Biochemist: A tryptophan in a loop, right beside a pair of cysteines, marks this site on a CopG family transcriptional regulator from Pseudomonadota.

The target sequence is: MNRLSRRLLILGLPLAALAGPALATPPKRMIAYKTPWCGCCGGWIAHMRQAGWTVEVVEREDLAPIRAQHGVPDRLASCHTAVVGAYAIEGHVPAGDVDRLLAKRPAARALSAPGMPAGSPGMEAAGREPYTTVLILNDGSTSVFGRHNGA

The starting minibinder, 66 residues long, is: GFSKKMKKKIEREFKKSYKKSPKLTIDEAMEFFMFRFIKKNGIEYTKRLHLDFRKLGREIKKELEA

Structure prediction before any mutation:
Amino acid sequence: MNRLSRRLLILGLPLAALAGPALATPPKRMIAYKTPWCGCCGGWIAHMRQAGWTVEVVEREDLAPIRAQHGVPDRLASCHTAVVGAYAIEGHVPAGDVDRLLAKRPAARALSAPGMPAGSPGMEAAGREPYTTVLILNDGSTSVFGRHNGA
Amino acid sequence: GFSKKMKKKIEREFKKSYKKSPKLTIDEAMEFFMFRFIKKNGIEYTKRLHLDFRKLGREIKKELEA
């Protein structure tokens, strides 16, 4: 019994190794770049923190270089740009869409909520409207990623 | 800054938007309006544009409170 148990423990190292990495969830950390004059960024940052994100806030007077680094075109620019690993998060993207982005890890540069939709996270006081989030693909085109408020 | 024609268009459209969002501060309301306005009109975002809109929003607030 002990010899079989000891040999199974030695041969069982692969089973322990297979279980270990699946339990490691990366910390939910992002860097949120915002301008000093951003009026609505605080509400989005609070939303992400309430969803379990550690958000480091970095003020920049010009976000264009950060958007360019991550392939976010000026037509999709917003008042803040967050970075999570290799992805940029542009605008008032719901935390659930960011979570799904990281679970799926699509071939894309960024995820955006264009046009600061009313009722998006941090924009609740502006009302409520249907909106989408879009992936910004590596060729600069967009693809719908999430649909919100009946979109 | 804005041309006289563009400034009038922004003021007219912003006042309509602001009436619908009375819980926003003026800076929040103008920021919300600006991003929607530039998307609708095919205008590229710049830092200078953002500051010009912000200044105009504060001018409109002073006029409404006078």
């Amino acid at each position: 019994m002990n010899r079989l148990s000891r040999r199974l423990l030695i041969l069982g190292l692969p089973l322990a190794a297979l279980a270990g990495p699946a339990l490691a969830t990366p910390p939910k950390r992002m860097i949120a770049y915002k301008t000093p004059w951003c009026g609505c960024c605080g509400g989005w940052i609070a939303h992400m923190r309430q969803a379990g994100w550690t958000v480091e806030v970095v003020e920049r007077e010009d976000l264009a270089p950060i958007r360019a680094q991550h392939g976010v075109p000026d037509r999709l620019a917003s008042c803040h740009t967050a970075v999570v690993g290799a992805y940029a998060i542009e605008g008032h993207v719901p935390a659930g869409d960011v979570d799904r982005l990281l679970a799926k890890r699509p071939a894309a540069r960024a995820l955006s909520a264009p046009g600061m939709p009313a009722g998006s996270p941090g924009m609740e006081a502006a009302g409520r409207e249907p909106y989408t989030t879009v992936l910004i693909l590596n060729d600069g085109s967009t693809s719908v990623f999430g649909r919100h408020n009946g979109a | 800054g804005f041309s006289k024609k563009m400034k009038k268009k922004i003021e007219r459209e912003f006042k309509k938007s602001y009436k619908k969002s009375p819980k926003l501060t003026i800076d929040e309301a103008m920021e919300f309006f600006m991003f929607r306005f530039i998307k609708k009109n095919g205008i590229e975002y710049t830092k200078r544009l953002h500051l010009d809109f912000r200044k105009l929003g504060r001018e409109i607030k002073k006029e409404l409170e006078a």

What are the comparisons based on?

Structural biologist: Every structure and outcome here is computed, and none has been confirmed by experiment.

Biochemist: What does the binder mutation E31F do to affinity?

Structural biologist: It is predicted to reduce it. E31, in helix 2, hydrogen-bonds to the backbone of target G39 and C40. Phenylalanine is bulkier and cannot make those bonds, which may explain why the variant has no reliable pose.

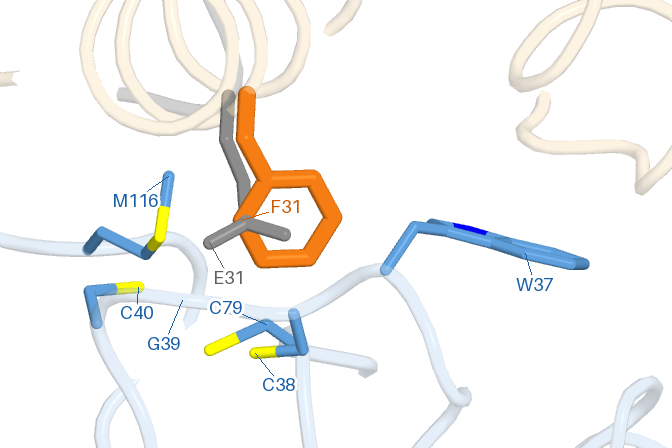
E31F beside target C38, G39, C40 and M116, with the old side chain gray, the new one orange and target residues blue. Dashes in these pictures mark polar contacts in a single prediction; the text follows the consensus of the predictions, so the two can differ.

Biochemist: Does E28H improve or worsen binding?

Structural biologist: Neither; the prediction looks neutral. Both side chains rest against target G39 and C40 from helix 2, so the charge seems dispensable. E28 stays.

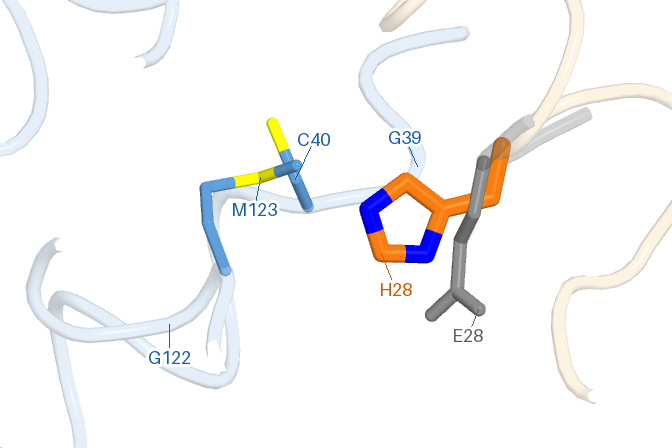
E28H with target G39, C40, G122 and M123.

Biochemist: Imagine a variant differing only by Y45F. How would it compare?

Structural biologist: It has higher predicted affinity and becomes the current lead. Either ring at this loop position contacts target R67 and A77. Dropping the hydroxyl may make the ring easier to bury, but contacts also shift elsewhere, with binder F35 reaching target G115, so the cause is uncertain.

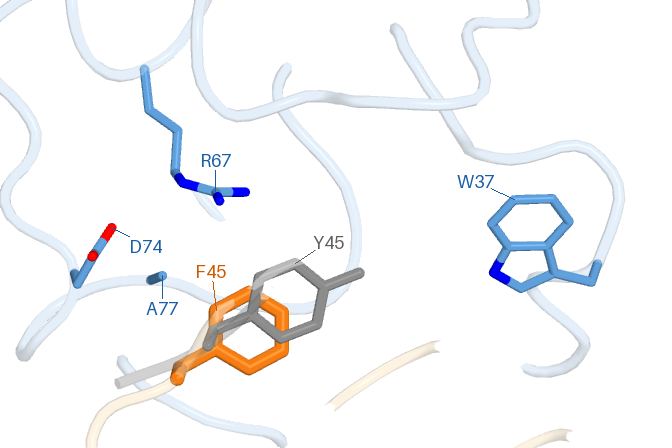
Y45F with target R67, D74 and A77.

Biochemist: Is R36M with R54K an improvement or a regression?

Structural biologist: A large predicted regression, with no dependable pose. R36 in helix 2 forms a salt bridge with target E129, which methionine cannot replace, while R54 in helix 3 lies against target W37. The lost bridge is a plausible cause, but the mutations come together.

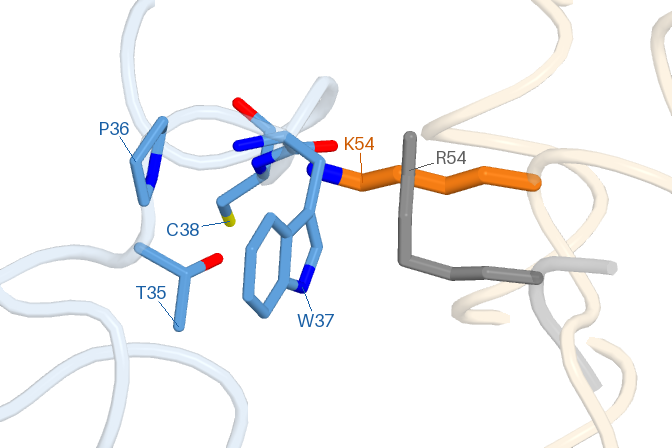
R54K near target W37, with the variant laid onto the earlier design's pose.

Biochemist: Does E31K with R54Q hurt binding?

Structural biologist: Yes, badly, in the model, which cannot place the binder with confidence. In the current lead, E31 touches target M116 and R54 touches target W37. I suspect the charge reversal, since replacing E31 alone is also unfavorable.

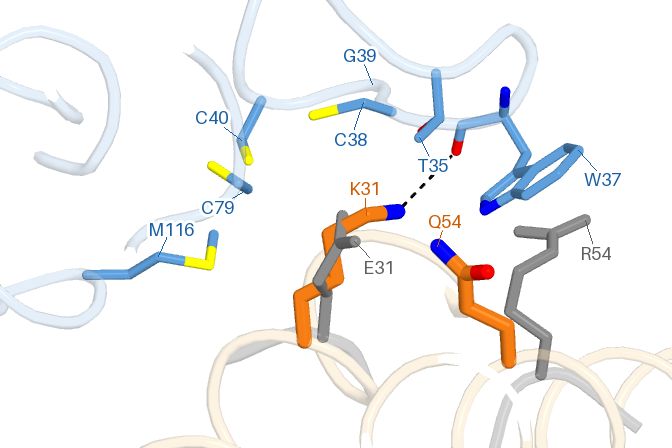
E31K and R54Q with target W37, G39, C40 and M116.

Biochemist: What does R54I alone do to affinity?

Structural biologist: It leaves predicted affinity about the same, so R54 stays. Isoleucine also lies against target W37, suggesting that this contact needs no positive charge.

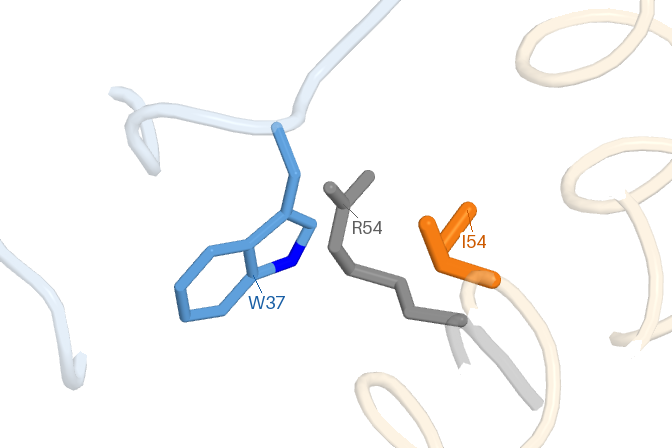
R54I beside target W37.

Biochemist: Does E31V with F32V improve or worsen binding?

Structural biologist: It greatly worsens predicted binding, leaving no trustworthy pose. F32 in helix 2 covers target M116, A118, M123 and A126. Valine is probably too short for that nonpolar patch and suits helices poorly, but the binder also loses the E31 carboxylate.

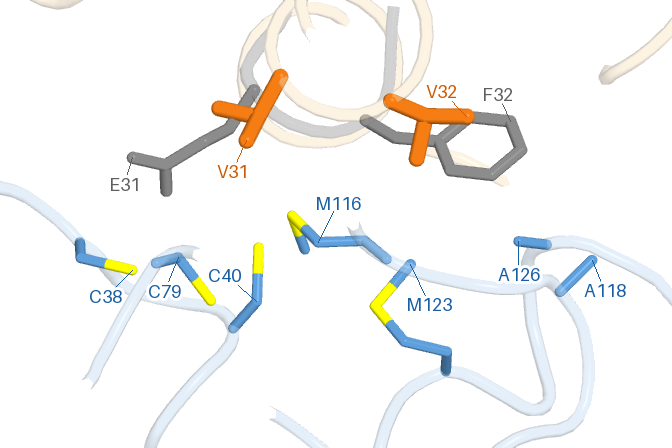
E31V and F32V with target C40, M116, A118 and M123.

Biochemist: How would a variant with E28D and K47E compare?

Structural biologist: Its predicted affinity is much higher, making it the current lead. The shorter D28 hydrogen-bonds to the backbone of target G39 and C40. In helix 3, K47 lies against target D62, whereas E47 contacts target A64 and forms a salt bridge with target R67. These gains apparently outweigh having a like charge near D62.

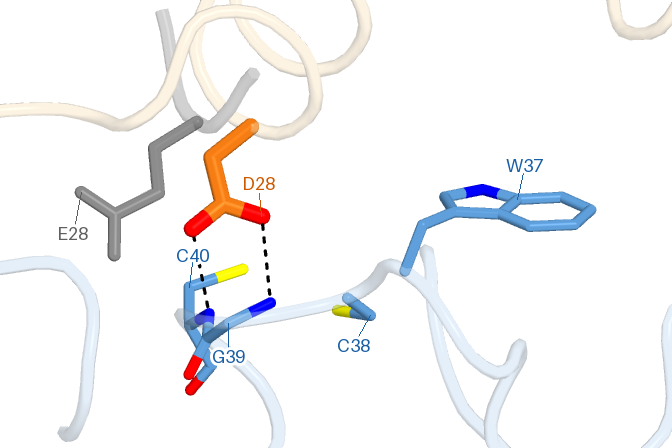
E28D with target W37, C38, G39 and C40.

Biochemist: Is D28E with E65L a step forward or back?

Structural biologist: Neither; it is predicted to perform on par and is not kept. Binder position 65, in helix 3, makes no lasting target contact either way. E28 gives up the aspartate's backbone bonds at little apparent cost. That hints that K47E matters more in the previous pair, although binder E31 may compensate by bonding to target G39.

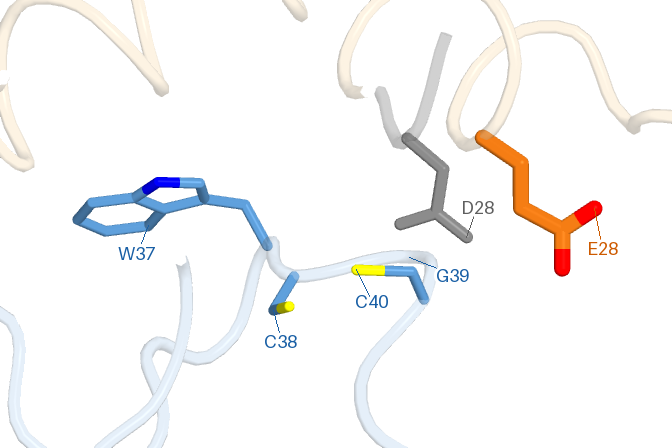
D28E beside target G39 and C40.

Biochemist: Does F35P with F45V hurt binding?

Structural biologist: Yes, the computed loss is large. F35 in helix 2 spans target A77, S78, G115 and M116; proline keeps only G115 and may distort the helix. V45 loses the ring's contact with target A77, and the bridge from binder E47 to target R67 disappears. Either mutation could be responsible.

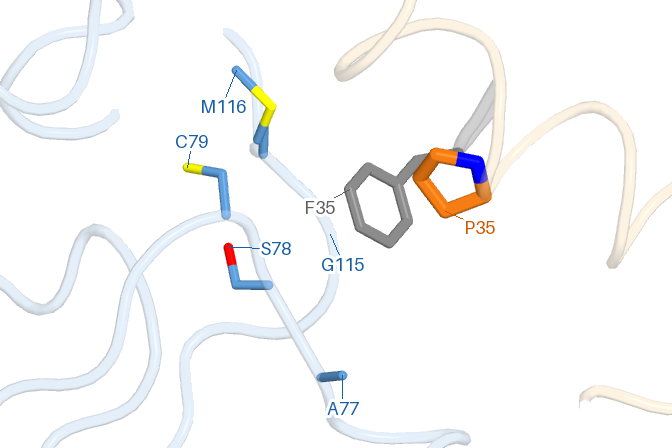
F35P with target A77, S78, G115 and M116.

Biochemist: What do D28M and R54I together do to affinity?

Structural biologist: They raise predicted affinity, and this variant becomes the current lead. M28 only grazes the target around G39, C40 and M123, and I54 just brushes target W37, so their own contacts do not explain the gain. Elsewhere, binder E31 gains a backbone bond to target G39 and binder L24 reaches target A126, perhaps reflecting better seating.

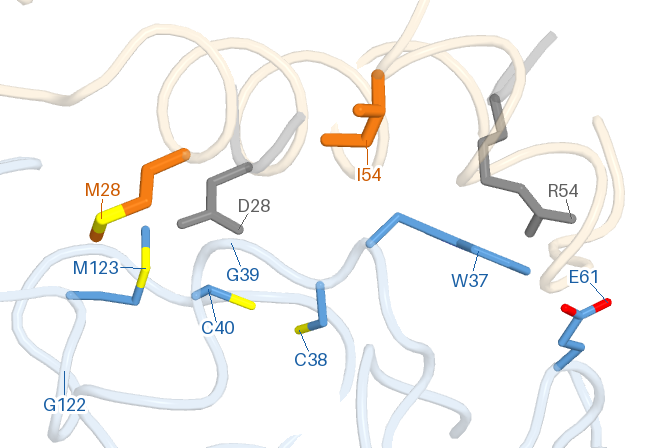
D28M and R54I with target W37, G39, C40 and M123.

Biochemist: Can you tell me whether M28Q improves or worsens binding to the target?

Structural biologist: Neither; it looks neutral in the prediction, so M28 stays. Glutamine settles against target C40 in place of methionine's glancing contacts. This position seems to accept quite varied chemistry.

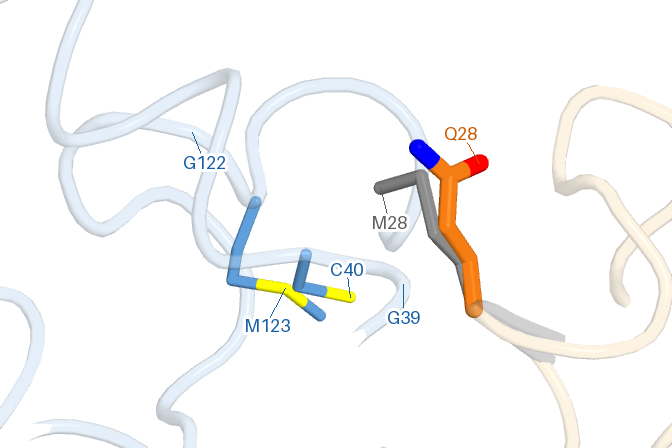
M28Q with target G39, C40, G122 and M123.

Biochemist: Suppose the current lead carries E31R and F35R. How does it compare?

Structural biologist: Its predicted affinity is far lower, and it docks differently. R31 lacks the glutamate's bonds to target G39 and C40 and sits near the like charge of target R67. R35 pairs with target E129, but that apparently cannot make up for the lost bonds and aromatic packing.

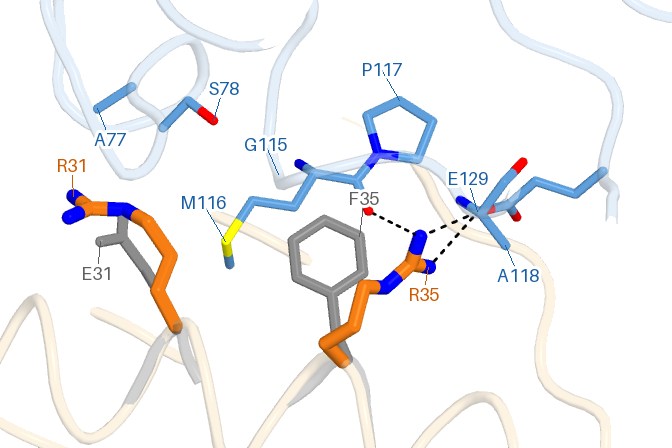
E31R and F35R near target A77, M116 and E129, with the old binder laid onto the new pose.

Biochemist: Is D27K with E31K an improvement or a regression?

Structural biologist: A steep regression in the model. In helix 2, D27 skims target G39, while K27 contacts target C40. K31 still fits against the target's cysteines and M116 but makes no backbone bonds, suggesting that filling this space is not enough. Both mutations reverse a charge, so neither takes sole blame.

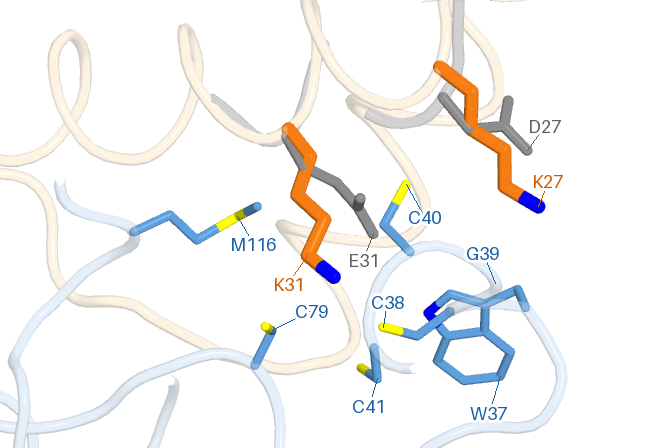
D27K and E31K with target C38, G39, C40 and C79.

Biochemist: Does F45N with E47H hurt binding?

Structural biologist: Yes, predicted binding falls sharply. Target R67 loses both the F45 ring and the E47 salt bridge. E47 also bonds to the backbone of target L63, whereas H47 engages only target D62, and N45 hardly reaches the target. Binder E31 loses its backbone bonds too, so the disturbance seems to spread.

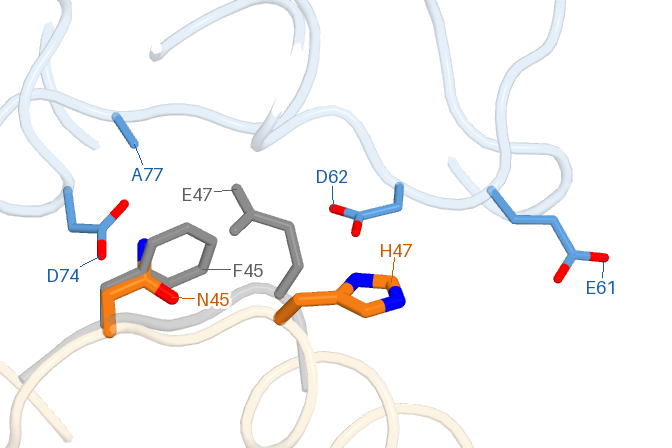
F45N and E47H near target D62, D74 and A77, with the old binder laid onto the new pose.

Biochemist: What does E31K with F35Q do to affinity?

Structural biologist: It greatly reduces predicted affinity, and no convincing pose emerges. The binder gives up both the carboxylate that bonds to target G39 and C40 and the ring covering target S78, C79, G115 and M116. Their separate costs are unresolved.

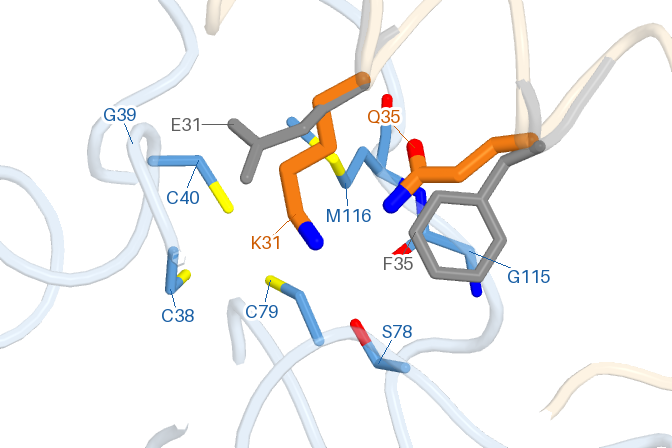
E31K and F35Q near target C40, C79 and M116, with the variant laid onto the earlier design's pose.

Biochemist: Does H50W improve or worsen binding?

Structural biologist: It severely worsens modelled binding and leaves the pose uncertain. H50, in helix 3, nestles against target W37 and C38, where the larger indole probably lacks room.

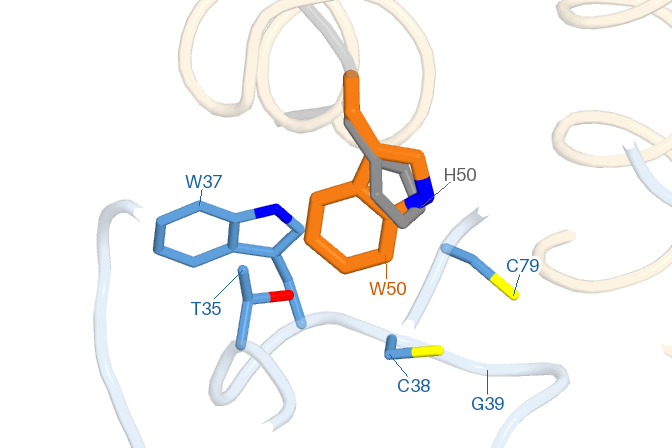
H50W near target W37 and C38, with the variant laid onto the earlier design's pose.

Biochemist: Which design comes out best overall?

Structural biologist: The one carrying E28M, Y45F, K47E and R54I relative to the start. It is predicted to bind far better, with a confidently modelled interface.

Its sequence is: GFSKKMKKKIEREFKKSYKKSPKLTIDMAMEFFMFRFIKKNGIEFTERLHLDFIKLGREIKKELEA

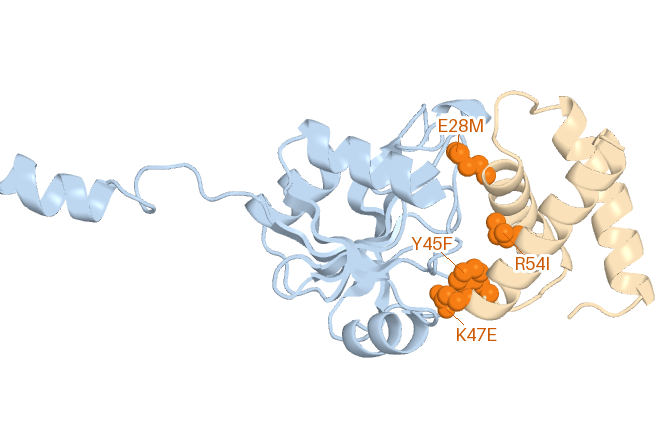
The final complex, with the target pale blue, the binder pale orange and side chains that differ from the start as orange spheres.

Biochemist: So what does this target want from a binder?

Structural biologist: The predictions favor glutamate at binder position 31, bonding to the backbone of target G39 and C40, and at 47, pairing with target R67. They favor phenylalanines at 32 and 35 over the surface around target M116, and phenylalanine over tyrosine at 45. The best design also keeps R36, and sets H50 and L51 against target W37. Support for binder positions 32, 35, 36 and 47 comes only from paired mutations, while 28 and 54 tolerate substitution. The predictions argue against a positive or bulky aromatic residue at 31, against trading the phenylalanines for small or polar side chains, and against tryptophan at 50.